Fitting a nanobody to acetylglutamate kinase

The surface this nanobody covers on acetylglutamate kinase from Rhodospirillales is a patchwork of helices, loops and a short stretch of strand. Acidic side chains are scattered across it, among histidines and nonpolar residues.

Target sequence: MTDSADRRACHAPTIGDMEEMANEVLKELRETPFSQVVDQLLIRVMDFCDEEIEAEMGLESPYELLGLYSGVSMDKQSLFDMRTQPDMVFLYRRPILDYWCETGEDLRHVVRHVLIHEIGHHLGFSDEDMEAIENS

Starting nanobody: EVQLVESGGGLVQAGGSLRLSCAASGSVSNYRLSRWYRQAPGKQRELVASITDFGRTKYVDSVKGRFTISRDNAENTLYLQMNSLKPEDTAVYYCWDLYKGGGYHQYWGQGTQVTVSS

Modelled complex:
């Protein structure tokens, strides 16, 4: 038996660690109905959503939001730039880690779950469709 | 357009149970978050419980172990099971939902009265 996994569990993943994990997961989603969009998505990991998002969504705490597809940024309404901006998926590190600790699930599975939900909701997938992708 | 309608409130003796429901009408998709709030006479509205689209729940300390929030996403109906009710739980209970559409949209119900007699 080795304690290596236990020692690594004592080190919280960094923003960079989570970005790398999320990008690996995104590549795996190429083998799902998400294949048409995943190569054009950018992942951004931040500790929390910004205060503007928190206020706009009526959040009681930034811990209530684990991820967000494309954000509600103000650069969105430029008519001439709409086609040139890639879609973004934001992952919020602190809420994700908080959820991970609460549930005891594998962190990679949590990150995958968040990505599938954000992408699927954007594409209009039902909860049943997203669950099927989750289990594939 | 979404409208939230609460039901299940009423008068109950201390120690009793009630189950509140909050049904969302209209074409609803991209559900993100639901909450129950309550407001007792002369007090500020307070958060009671919340549930996310990932199924994560949170409760104010005074109701932990007695109240359970849940949501049936197929029916777009939010529930609050209230057990071991106390007179201090007397309040108007409000549901609140957050949806993502062409932006983020918050919806409130009109409220349902819960009265717990001693």
């Amino acid at each position: 038996m080795t304690d290596s996994a236990d020692r690594r569990a004592c080190h919280a993943p960094t923003i960079g660690d989570m970005e790398e994990m999320a990008n690996e997961v995104l590549k795996e989603l190429r083998e799902t109905p998400f294949s048409q969009v995943v190569d054009q998505l950018l992942i951004r990991v931040m500790d929390f959503c910004d205060e503007e998002i928190e206020a706009e969504m009526g959040l009681e705490s930034p811990y209530e939001l684990l991820g967000l597809y494309s954000g509600v940024s103000m650069d969105k309404q430029s008519l001439f730039d709409m086609r040139t901006q890639p879609d973004m998926v934001f992952l919020y590190r602190r809420p994700i880690l908080d959820y991970w600790c609460e549930t005891g699930e594998d962190l990679r599975h949590v990150v995958r779950h968040v990505l599938i939900h954000e992408i699927g909701h954007h594409l209009g997938f039902s909860d049943e469709d997203m669950e099927a992708i989750e289990n594939s | 357009e979404v409208q939230l309608v609460e039901s299940g409130g009423g008068l109950v003796q201390a120690g009793g149970s009630l189950r509140l429901s909050c049904a969302a009408s209209g074409s609803v998709s991209n559900y993100r978050l639901s909450r129950w709030y309550r407001q007792a006479p002369g007090k500020q509205r307070e958060l009671v419980a919340s549930i996310t689209d990932f199924g994560r729940t949170k409760y104010v300390d005074s109701v932990k172990g007695r109240f359970t929030i849940s949501r049936d996403n197929a029916e777009n109906t939010l529930y609050l099971q209230m057990n071991s009710l106390k007179p201090e739980d007397t309040a108007v209970y409000y549901c609140w939902d957050l949806y993502k559409g062409g932006g983020y949209h918050q919806y409130w119900g009109q409220g349902t009265q819960v009265t717990v007699s001693s």

Every complex here is a predicted structure, and every effect on binding is computed rather than measured. Residues are numbered sequentially along each chain, not by an antibody scheme.

At the start, the nanobody's binding loops share the work: CDR1 pairs with target glutamates, CDR2 makes both charged and aromatic contacts, and CDR3 rests around target Met57. Each mutant is built on, and compared with, the current lead, the best design so far.

1. Problem: What does T52S+G102N do? Solution: Computed binding goes up, making this the current lead. In CDR2, Ser52 gives up threonine's faint contact with target Glu64, while Asn102 in CDR3 just reaches target Lys76. Such marginal contacts do not explain the gain.

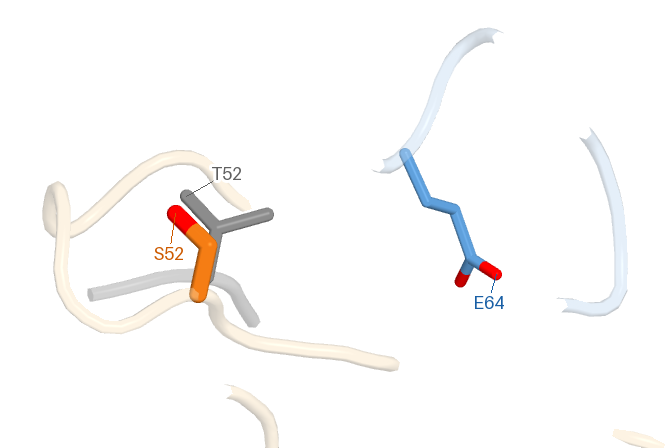
T52S beside target Glu64, with the old side chain gray, the new one orange and target residues blue. Each close-up shows one of several predicted models, with close polar atoms joined by dashes; the text follows the consensus of the predictions, so the two can differ.

2. Problem: How does N30Y fare in CDR1? Solution: It is predicted to be tolerated, with no real change, so the current lead stays. Despite its size, tyrosine only grazes target His121, as asparagine does.

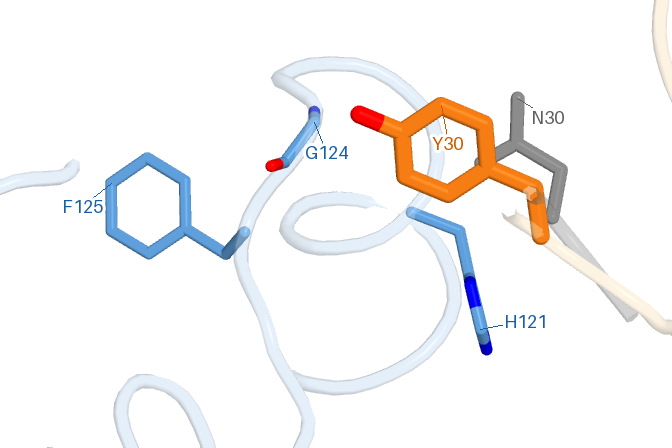
N30Y with target His121, Gly124 and Phe125.

3. Problem: What about G103Y in CDR3? Solution: The calculation disfavors it. Neither residue makes a lasting target contact, so the effect may be indirect, perhaps through lost glycine flexibility. Binder Arg32 gains packing against target His121 but loses its hydrogen bond to the Gly67 backbone, and binder Asn73 loses one to target Asp127.

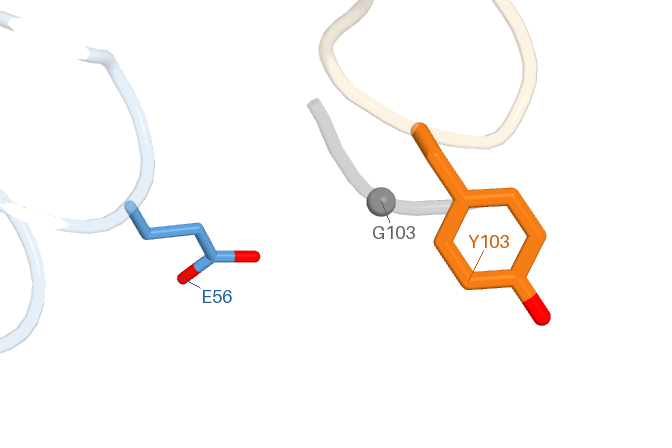
G103Y with target Glu56.

4. Problem: What follows from Y104W in CDR3? Solution: The mutant is predicted to bind more tightly and becomes the current lead. Tryptophan keeps tyrosine's contacts with target Glu56 and Met57 and adds Leu68. Its broader ring probably covers this partly nonpolar patch more fully.

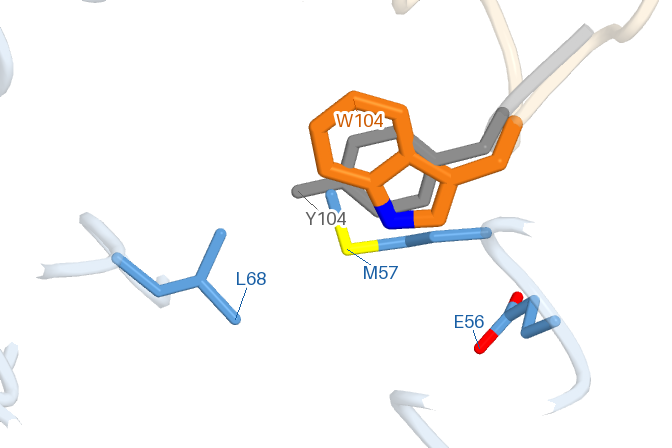
Y104W with target Glu56, Met57 and Leu68.

5. Problem: How does L33A+F54H+N102R+W104Y compare? Solution: Computed binding drops sharply, and no reliable complex emerges. In the current lead, CDR2's Phe54 nestles among target Leu66, Tyr99, His113, Val114 and His117, where the more polar histidine may fit poorly. The mutant also surrenders Trp104 and alters two lightly touching residues, so the cause cannot be isolated.

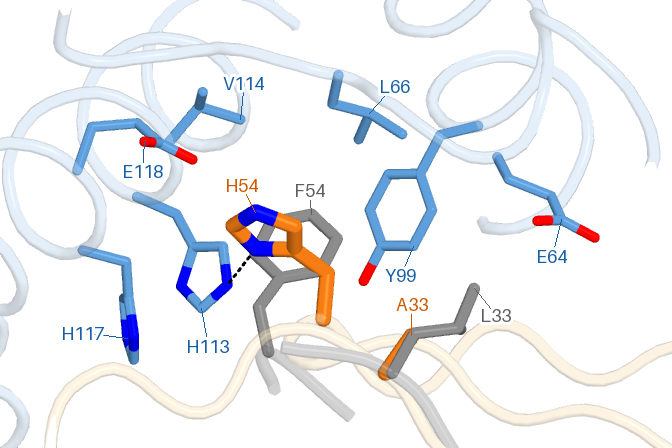
F54H and L33A with target residues including Glu64, Leu66, Tyr99 and His117.

6. Problem: What is the effect of R35L+W104Y? Solution: It is predicted to be very damaging, leaving the nanobody's placement uncertain. CDR1's Arg35 normally forms a salt bridge with target Glu64 and a hydrogen bond to the Gly58 backbone. A leucine side chain can make neither, and the smaller ring at binder position 104 may add to the cost.

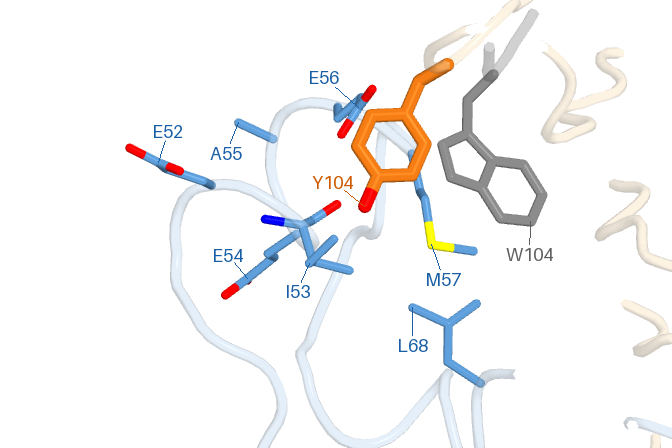
W104Y laid onto the earlier design's pose, near target Glu56, Met57 and Leu68.

7. Problem: What happens with D53E in CDR2? Solution: The mutant is predicted to bind far more weakly. Glutamate keeps aspartate's hydrogen bond to target His121 but loses the packing there, and its extra carbon brings negative charge near target Glu118. Binder Lys58 also loses its salt bridge to target Glu102. Repulsion may contribute, at least in this sequence background.

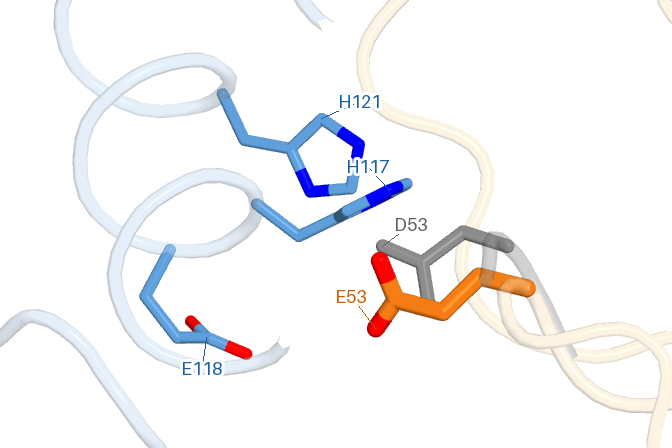
D53E with target His117, Glu118 and His121.

8. Problem: Where does S29G+N30S+R32L+Y99L take the design? Solution: The calculation strongly disfavors it. Binder Arg32's salt bridge to target Glu118 and hydrogen bond to the Gly67 backbone give way to glancing leucine contacts. That is a plausible cause, though not an isolated one. Binder Ser30 now rests against target His121, while binder positions 29 and 99 remain unengaged.

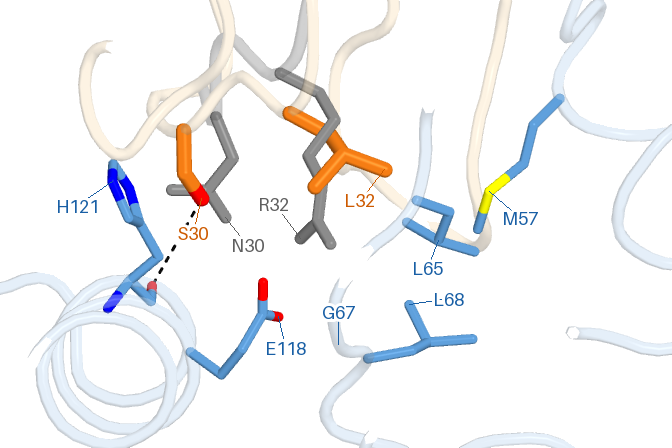
R32L and N30S with target residues including Gly67, Glu118 and His121.

9. Problem: What does R56N do in CDR2? Solution: Computed binding falls steeply, with no dependable arrangement of the complex. Arginine pairs with target Asp98 and Glu102, lies against Tyr99 and hydrogen-bonds to the Tyr63 backbone. Short, neutral asparagine probably lacks both the reach and the charge for this acidic patch.

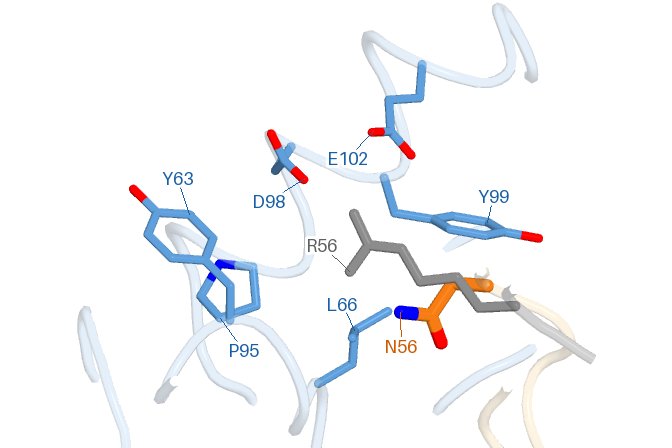
R56N with target residues including Tyr63, Asp98, Tyr99 and Glu102.

10. Problem: How does S50N+D53Y+R56G+N102H fare? Solution: It is predicted to be highly damaging, and the nanobody has no clear placement. Glycine removes the arginine that pairs with target Asp98 and Glu102, echoing mutant 9. The other replacements may matter too, especially bulky tyrosine in place of the aspartate bonded to target His121.

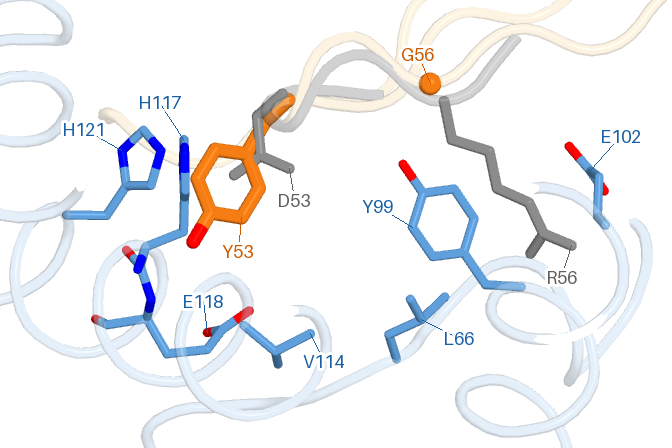
R56G and D53Y laid onto the earlier design's pose, near target Tyr99, Glu102, Glu118 and His121.

11. Problem: What comes of N30H+R32M+R56I+T57R? Solution: Much weaker binding is predicted, without a trustworthy complex. Nonpolar side chains replace the two arginines serving target Glu118, Asp98 and Glu102. The new arginine at binder position 57 does not rescue the combination, suggesting that where a charge sits matters.

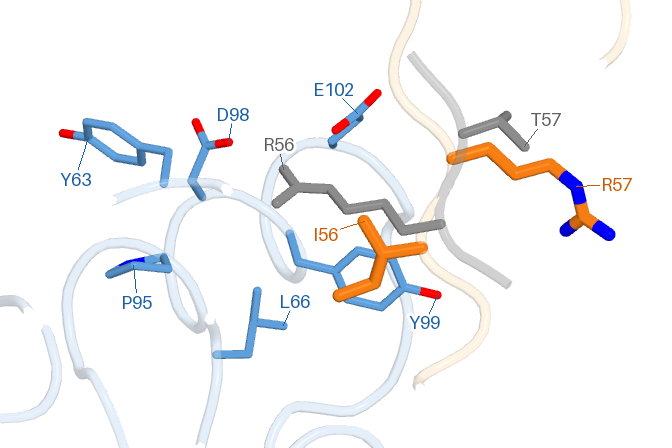
R56I and T57R with target residues including Asp98, Tyr99 and Glu102.

12. Problem: What about F54N+W104I? Solution: The pair is heavily disfavored by the calculation, which finds no convincing fit. Two aromatic rings disappear, one from the target patch around Leu66 and Val114, the other from Met57 and Leu68. Lost packing is the likely reason, though each replacement's share is unknown.

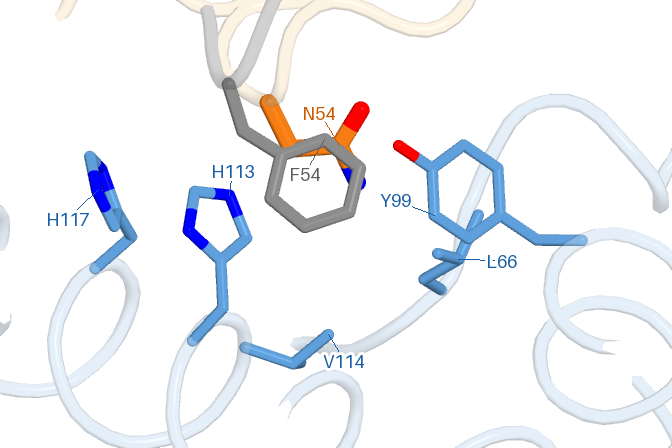
F54N with target Leu66, Tyr99, His113, Val114 and His117.

13. Problem: How does N30Y+R35K+D53E+Y99L compare? Solution: It is predicted to be advantageous, and all four replacements enter the current lead. Binder Tyr30 now lies across target His121, Gly124, Phe125 and Met130, hydrogen-bonding to the Phe125 backbone. Binder Lys35 preserves arginine's links to target Gly58 and Glu64. Binder Glu53 sits near target Glu118 without the His121 hydrogen bond, and binder Leu99 remains unengaged. Alone, N30Y is neutral and D53E strongly disfavored, so their effects appear to depend on the surrounding sequence.

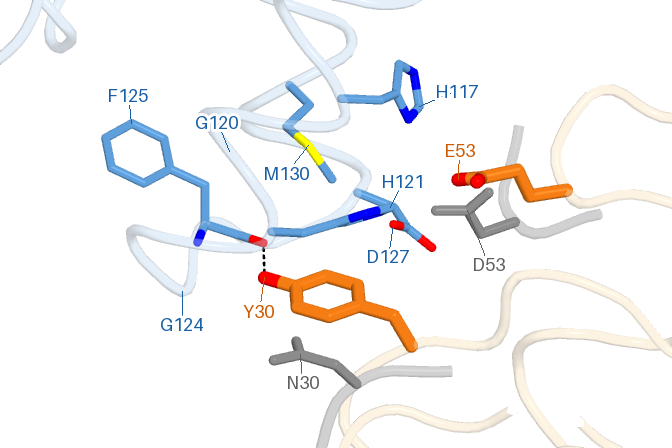
N30Y and D53E with target residues including His121, Gly124, Phe125 and Met130.

14. Problem: What is the effect of Y30V+F54L+R56L+L98D? Solution: Computed binding plunges, and no reliable complex remains. The mutant removes two well-packed rings and a salt-bridging arginine, and puts a charge where binder Leu98 meets nonpolar target Met57. Any of these could contribute.

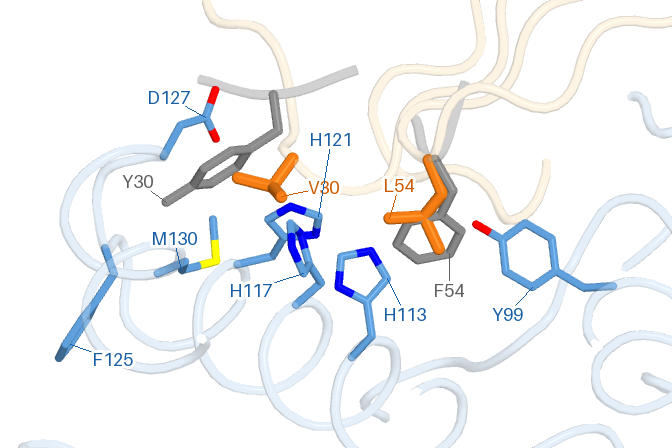
Y30V and F54L laid onto the earlier design's pose, near target Tyr99, His117, Phe125 and Met130.

15. Problem: What does F54N do by itself? Solution: The mutant is predicted to bind more weakly. Asparagine still touches target Tyr99 and hydrogen-bonds to His113, but abandons Leu66, Val114 and His117. Binder Lys100 also loses its packing against target His121. One polar link apparently cannot repay the ring's broad coverage.

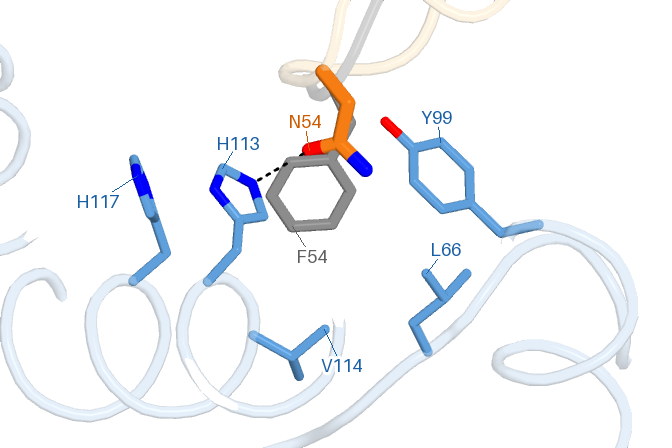
F54N among target Leu66, Tyr99, His113, Val114 and His117.

16. Problem: What happens with S52L in CDR2? Solution: The calculation favors it, and it becomes the current lead. Where serine has no lasting contact, leucine leans against target Glu64, which binder Leu33 stops covering. Binder Glu53 gains packing and a backbone hydrogen bond at target Leu66, and framework Leu47 meets target Glu60. The larger side chain may help seat the loop.

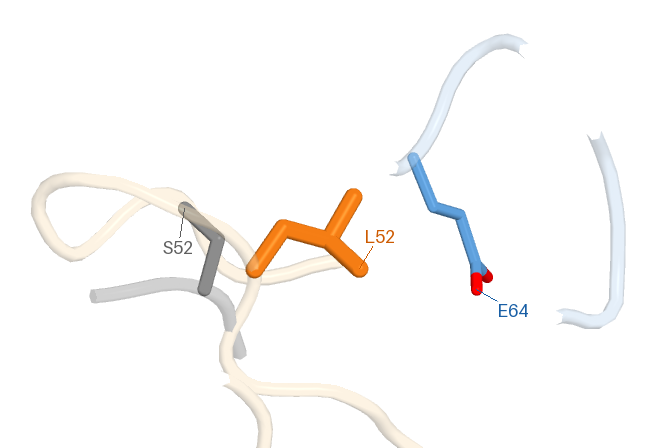
S52L with target Glu64.

17. Problem: How does L98P fare in CDR3? Solution: Computed binding goes down substantially. Proline still contacts target Met57, but the nanobody shifts. Despite added packing elsewhere, binder Tyr30 loses its packing against target Phe125 and its hydrogen bonds to the Gly124 and Phe125 backbone. Proline's constrained backbone may reshape the loop, with consequences across the interface.

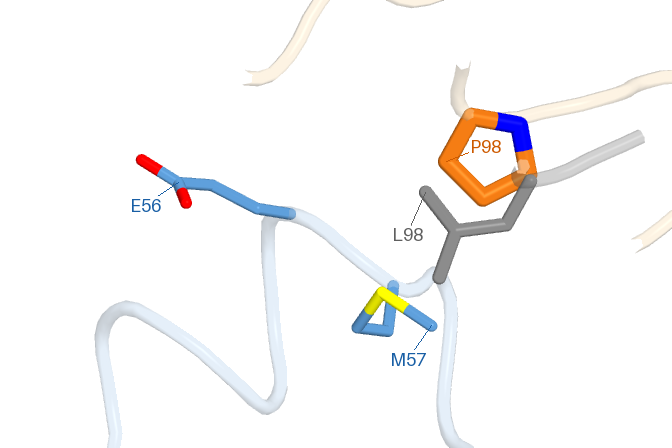
L98P with target Glu56 and Met57, the old binder laid onto the new pose.

The best design overall is mutant 16, predicted to bind far more tightly than the starting nanobody, with a confidently modelled interface. Relative to the start, it carries N30Y+R35K+T52L+D53E+Y99L+G102N+Y104W.

Final sequence: EVQLVESGGGLVQAGGSLRLSCAASGSVSYYRLSKWYRQAPGKQRELVASILEFGRTKYVDSVKGRFTISRDNAENTLYLQMNSLKPEDTAVYYCWDLLKGNGWHQYWGQGTQVTVSS

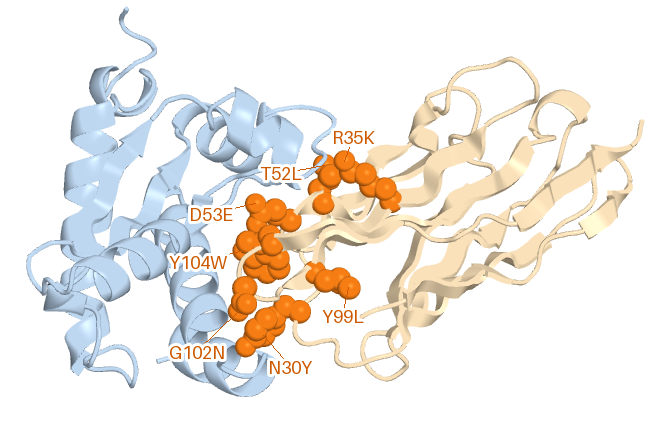
The final complex, with the target pale blue, the binder pale orange and side chains that differ from the start as orange spheres.

Against this target, the predictions favor long, positive side chains facing the acidic patches. Binder Arg56, at target Glu102, has the most direct support. Binder Arg32 at target Glu118, and lysine or arginine at binder position 35 facing target Glu64, fit the same pattern.

They also favor broad packing: binder Phe54 around target Leu66 and Val114, binder Trp104 on target Met57 and, in a suitable background, binder Tyr30 beside target Phe125. Leucine suits binder positions 52 and 98. The changes they warn against in the binder are neutralizing the salt-bridging residues, trading the rings for smaller side chains, placing tyrosine at 103 or proline at 98, and introducing Glu53 on its own.